Nanobody design against ribosomal protein uL23

The target is large ribosomal subunit protein uL23 from a Planctomycetota bacterium.

Target sequence: MDPYQIVKRPLHTEKSVADRDQRHTYHFEVAPDASKEDIKKAIEKIFEVRVADVRTMSRHGKPRRSRMKLVHTSGWKKALVTLAEGDNIDLGY

Starting nanobody, numbered sequentially along the chain: EVQLVESGGGVVQPGGSLRLSCVASRIQLHFFSNAWYRQTPGNQRDWLATINTDGEIKYADSVKGRFTVSRDNAKNTVYLQMNSLRPEDTALYYCRDTDNDYWGQGTLVTVSS

All structures and effects on binding described here are computed predictions, not laboratory measurements.

Trial 1 makes the change F31L in the binder's CDR1 loop, and the modelled interaction gets weaker. Leucine keeps the position hydrophobic but gives up the aromatic ring. Neither the starting design nor this variant is placed reliably on the target, so no contact explains the loss.

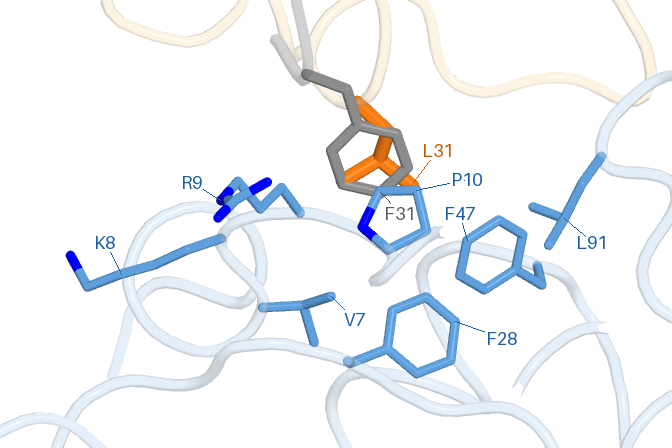
F31L near target Pro10, Phe28 and Phe47, with the old side chain gray, the new one orange and the target's residues blue. The close-ups each come from a single predicted structure, whose polar contacts are dashed; the description keeps to bonds found in a majority of the models.

In trial 2, R26H, also in CDR1, comes out level with the starting design in the prediction. Arg26 has no dependable contacts to compare, but His26 hydrogen bonds to target Asp90, and its backbone bonds to that of target Gly92. These bonds bring no overall gain, and the starting design remains the best design so far.

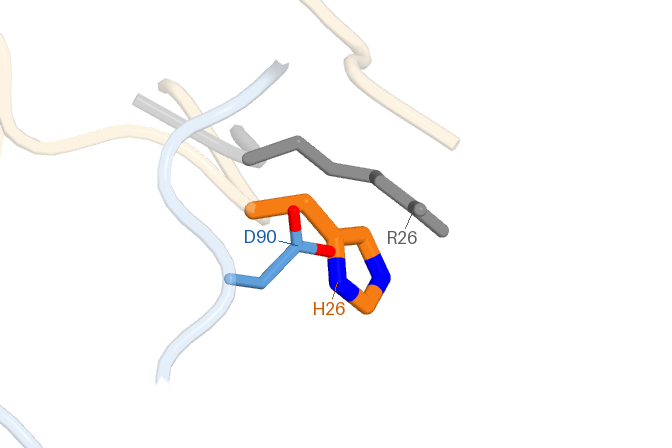
R26H beside target Asp90.

Trial 3 tries R26Y, which is predicted to diminish binding. A bulky, neutral ring replaces a flexible, positive side chain, but with both placements uncertain, the cause is unclear.

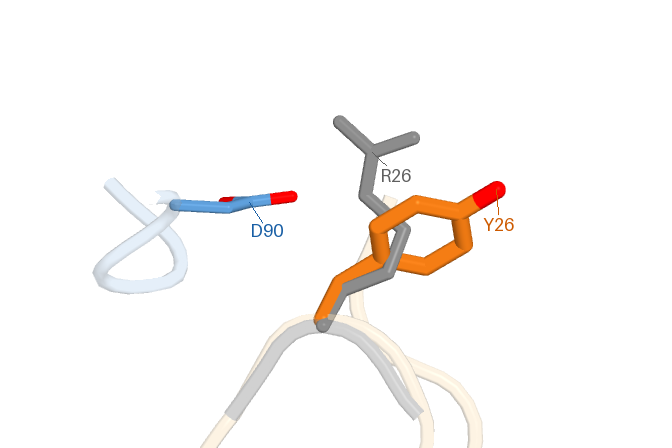
R26Y shown with target Asp90.

Trial 4 pairs I27L with F31S in CDR1 and comes out behind in the prediction. One change reshapes a hydrophobic side chain, and the other swaps a ring for a small polar group. There are no trustworthy contacts, and neither change can be blamed alone.

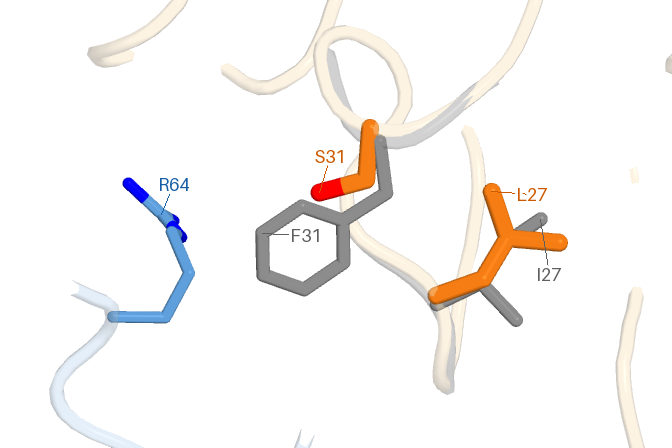
I27L and F31S with target Arg64, the old binder laid onto the new pose.

T53Q, in trial 5, leaves predicted binding about where it was. Glutamine gives this CDR2 position a longer polar side chain, yet the binder still finds no definite placement. The change is not kept.

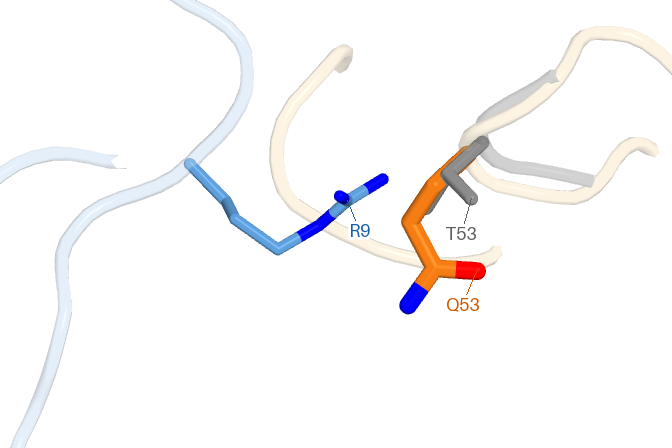
T53Q near target Arg9.

With F31Y in trial 6, the modelled interaction gets weaker. Tyrosine only adds a hydroxyl to the ring, and the pose remains too uncertain to show why that costs anything.

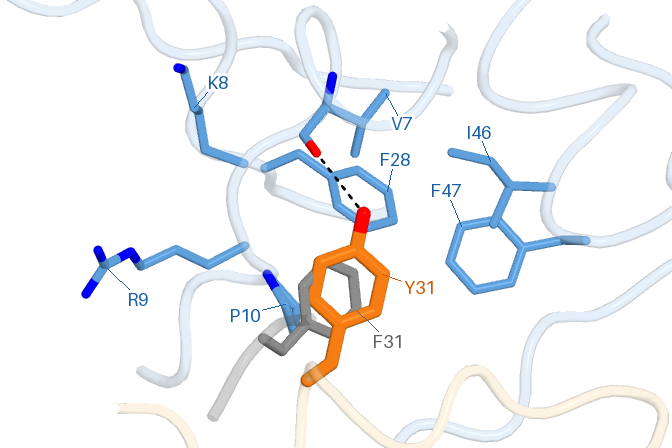
F31Y with target residues including Pro10, Ile46 and Phe47.

Trial 7, F31E, comes out behind in the prediction. Replacing a hydrophobic ring with a negative charge could remove a useful nonpolar surface, though no reliable contacts confirm this.

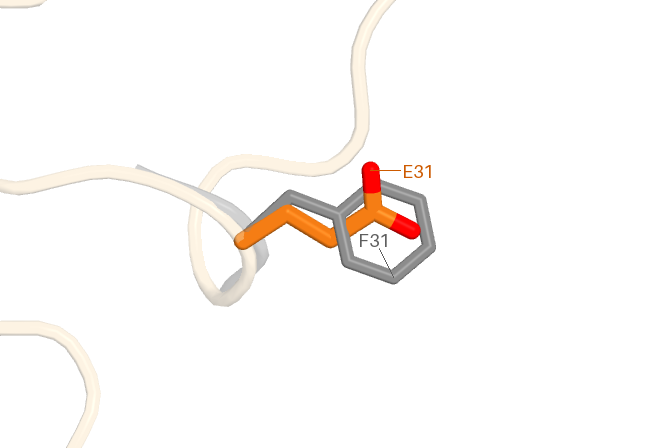
F31E, the old binder laid onto the new pose, with no target residue close enough to draw.

In trial 8, T53D is predicted to diminish binding. Aspartate brings a negative charge to CDR2, but the binder's position stays unresolved and the loss has no evident structural cause.

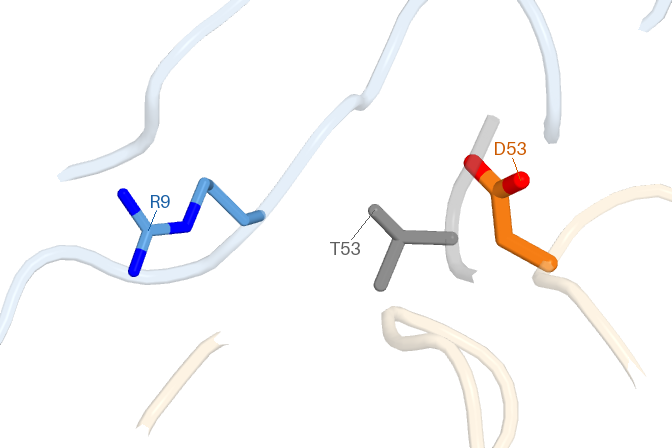
T53D shown with target Arg9.

Trial 9 introduces R26L, and the modelled interaction gets weaker. Like tyrosine, leucine is a largely nonpolar replacement, whereas the tolerated histidine is more polar. That hints at a preference for polarity in this design, without dependable contacts to support it.

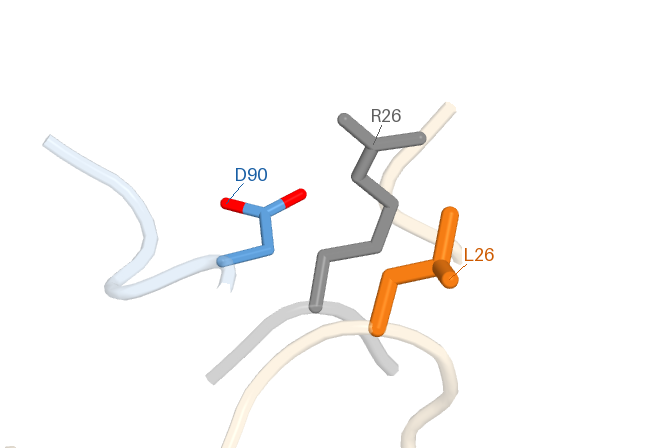
R26L near target Asp90.

Trial 10 combines R26N and F31Q, which together come out behind in the prediction. Both new side chains are neutral amides. The pose is again unsettled and their effects cannot be separated, so the starting design is still the best design so far.

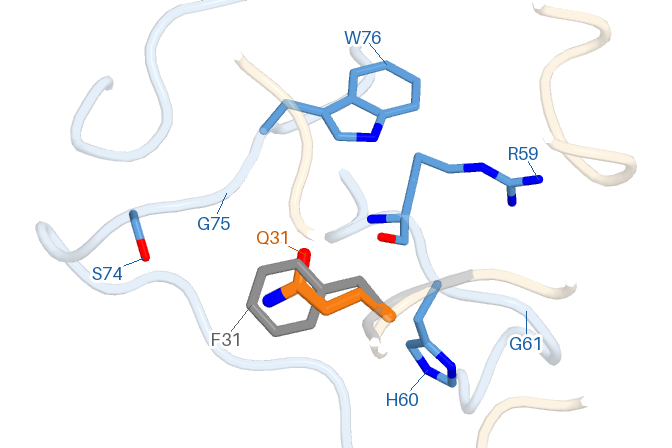
F31Q with target residues including Arg59, His60 and Trp76, the old binder laid onto the new pose.

Trial 11 makes H30F and F32Y in CDR1, and the modelled interaction gets stronger. The binder now has a well-defined pose. Its Phe30 rests against target Tyr4 and Ile46, both in helices, while its Tyr32 just grazes target Pro10. Phenylalanine plausibly suits that nonpolar surface better than histidine does, but the gain belongs to the pair. Both changes are carried forward in the best design so far.

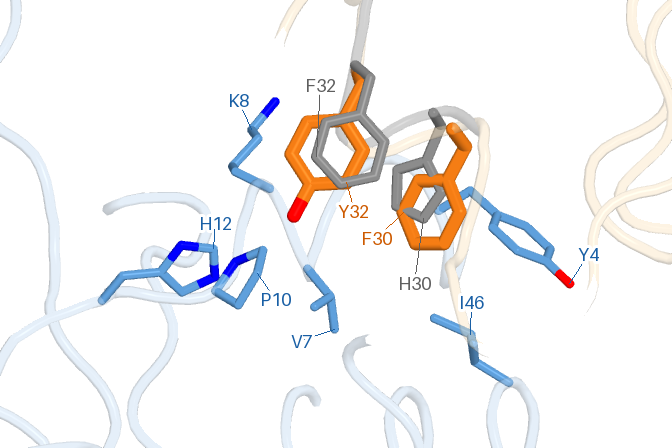
H30F and F32Y with target residues including Tyr4, Pro10 and Ile46.

In trial 12, F30E is predicted to diminish binding sharply. The ring's contacts with target Tyr4 and Ile46 go, and so does the defined pose. A carboxylate is probably a poor partner for these side chains, since burying it would strip away water without offering an opposite charge.

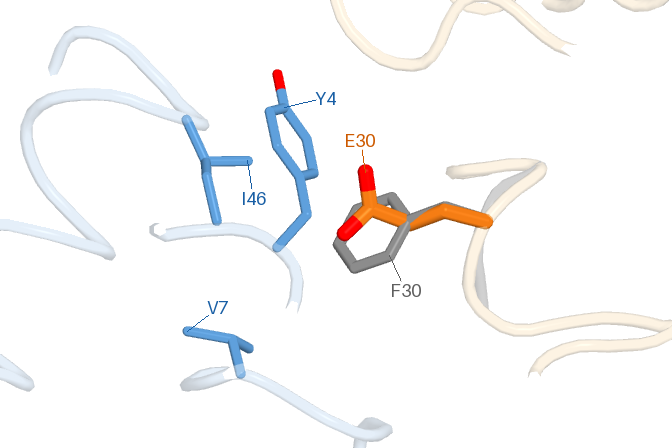
F30E with target Tyr4, Val7 and Ile46, the variant laid onto the earlier design's pose.

F31V, the change in trial 13, comes out behind in the prediction. In the best design so far, binder Phe31 lies against target Val7, Lys8, Arg9, Pro10, Phe28 and Phe47, a patch of rings and aliphatic carbons formed partly by strands. With valine the placement becomes unreliable. It is hydrophobic, but perhaps too short to reach into this patch.

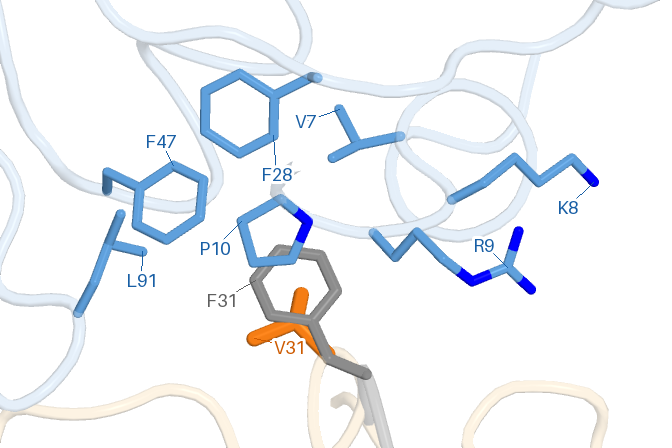
F31V with target residues including Val7, Pro10, Phe28 and Phe47.

Trial 14 tests F30L, and the modelled interaction gets much weaker. Where Phe30 meets target Tyr4 and Ile46, leucine leaves the binder without a settled pose. Hydrophobicity alone seems insufficient here, and the broad, flat face of a ring probably matters.

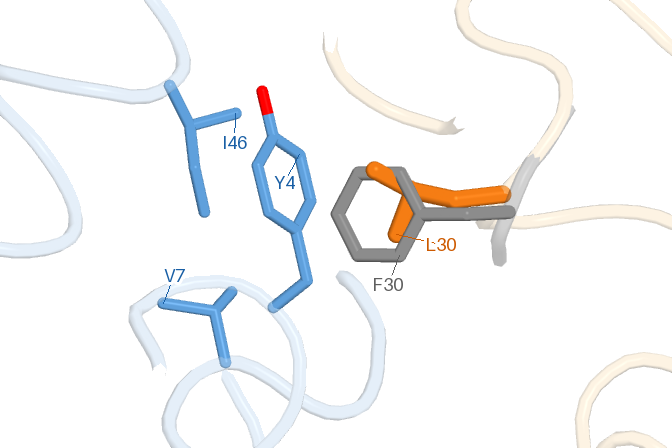
F30L near target Tyr4, Val7 and Ile46.

In trial 15, Q28Y in CDR1 is predicted to boost binding. Binder Gln28 already touches target Phe47, and Tyr28 keeps the same partner. The contacts alone therefore do not explain the gain, though an aromatic ring may fit against phenylalanine better than a polar amide. Tyr28 joins Phe30 and Tyr32 in the best design so far.

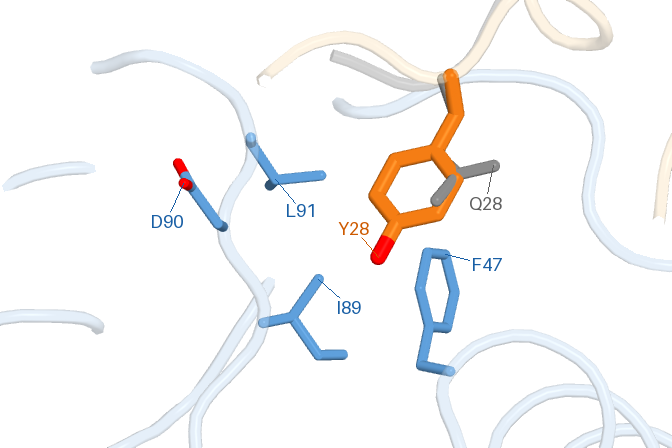
Q28Y with target Phe47, Ile89, Asp90 and Leu91.

Trial 16, F31R, comes out far behind in the prediction. The ring's contacts from target Val7 through Pro10, and with Phe28 and Phe47, give way to an uncertain pose. Arginine is likely a poor match for a largely nonpolar patch bordered by the target's positive Lys8 and Arg9.

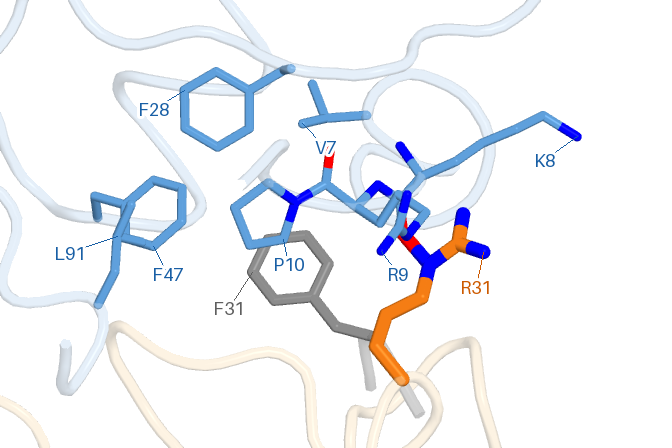
F31R with target residues including Lys8, Arg9, Pro10 and Phe47.

Trial 17 joins F30Y with F31I, and the modelled interaction gets much weaker. The pose is no longer dependable, so neither phenylalanine's contacts can be traced to its replacement. Isoleucine branches next to the backbone, as valine does, and may fit badly for that reason, but this trial cannot separate it from the tyrosine.

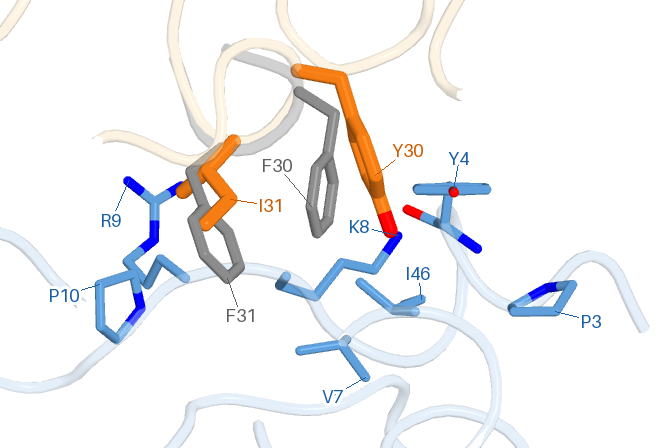
F30Y and F31I with target residues including Tyr4, Pro10 and Ile46, the variant laid onto the earlier design's pose.

In trial 18, R26L and F30Y together leave predicted binding essentially unchanged. Binder Arg26 forms a salt bridge with target Asp90, whereas Leu26 only brushes Asp90 and Gly92. Tyr30 keeps the contacts with target Tyr4 and Ile46 and adds a hydrogen bond to the backbone of target Val7, while binder Phe31 loses touch with target Phe28. Gains and losses may cancel, and neither change is kept. That Tyr30 is tolerated here casts suspicion on Ile31 in trial 17.

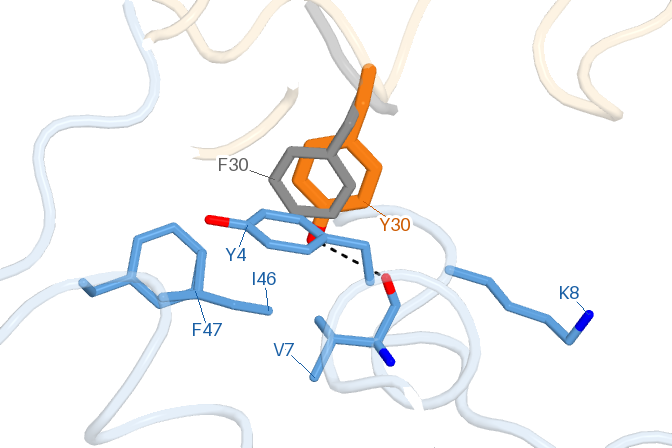
F30Y with target residues including Tyr4, Val7 and Ile46.

Trial 19 applies F31L to the best design so far, and it is predicted to boost binding greatly. Leu31 keeps only target Pro10 and Phe47 from the wider patch that Phe31 touches. Its neighbours, however, gain contacts: binder Ile27 with target Gly92, Tyr28 with Asp90, and Phe30 with Val7. The smaller side chain may let the whole loop settle closer. The same change weakens the modelled interaction in trial 1, so its value appears to depend on the surrounding Tyr28, Phe30 and Tyr32. This time it is kept.

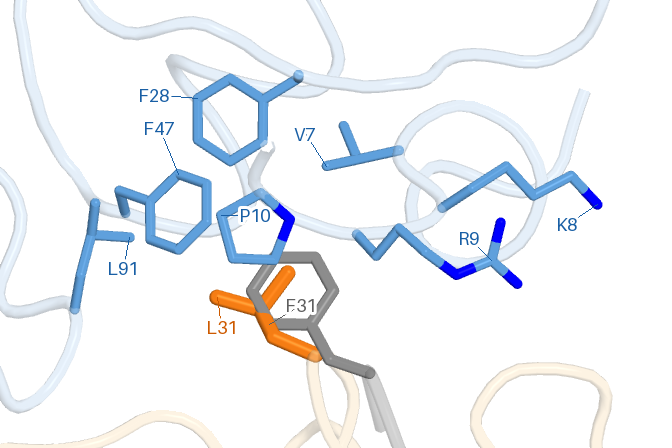
F31L with target residues including Val7, Pro10, Phe28 and Phe47.

The overall best design carries Q28Y, H30F, F31L and F32Y. It comes out far ahead of the start in the prediction, and its interface is modelled with confidence.

Final sequence: EVQLVESGGGVVQPGGSLRLSCVASRIYLFLYSNAWYRQTPGNQRDWLATINTDGEIKYADSVKGRFTVSRDNAKNTVYLQMNSLRPEDTALYYCRDTDNDYWGQGTLVTVSS

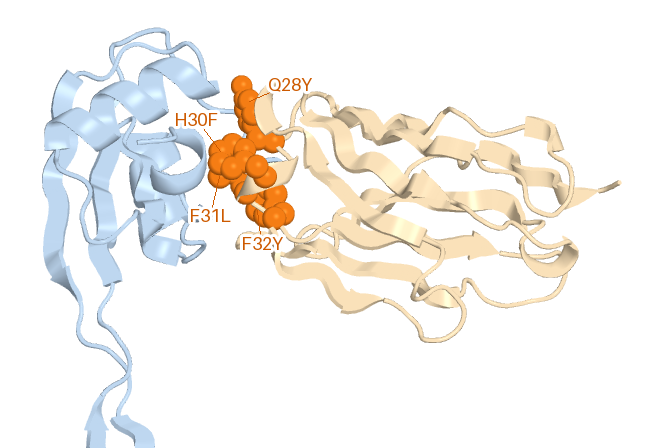
The whole final complex, with the target pale blue, the binder pale orange and the side chains that differ from the start as orange spheres.

For this target, the predictions favor a hydrophobic CDR1 covering target Tyr4, Val7, Pro10, Ile46 and Phe47. Binder position 30 needs an aromatic ring, with phenylalanine best supported, and position 28 prefers tyrosine to glutamine against target Phe47 and Asp90. With those rings and Tyr32 present, position 31 does best with leucine. Tyr32 lies against target Pro10 and hydrogen bonds to the backbone of Leu91, though its contribution is never isolated.

Polar contacts surround this core. Binder Arg26 pairs with target Asp90, while Thr53 hydrogen bonds to target Arg9 and Asp54 forms a salt bridge with it. Binder Val2 and Ile27 touch target Gly92, Tyr102 in CDR3 bonds to that glycine's backbone, and framework Asn73 meets target Tyr4. Of these supporting positions, only 26 and 53 are changed alone, and no replacement improves predicted binding.

The predictions argue against charged side chains at positions 30 and 31, leucine at 30, and valine or probably isoleucine at 31. They also disfavor aspartate at 53 and tyrosine or leucine alone at 26, although those results come from the uncertainly placed starting design and may not hold once the loop is seated.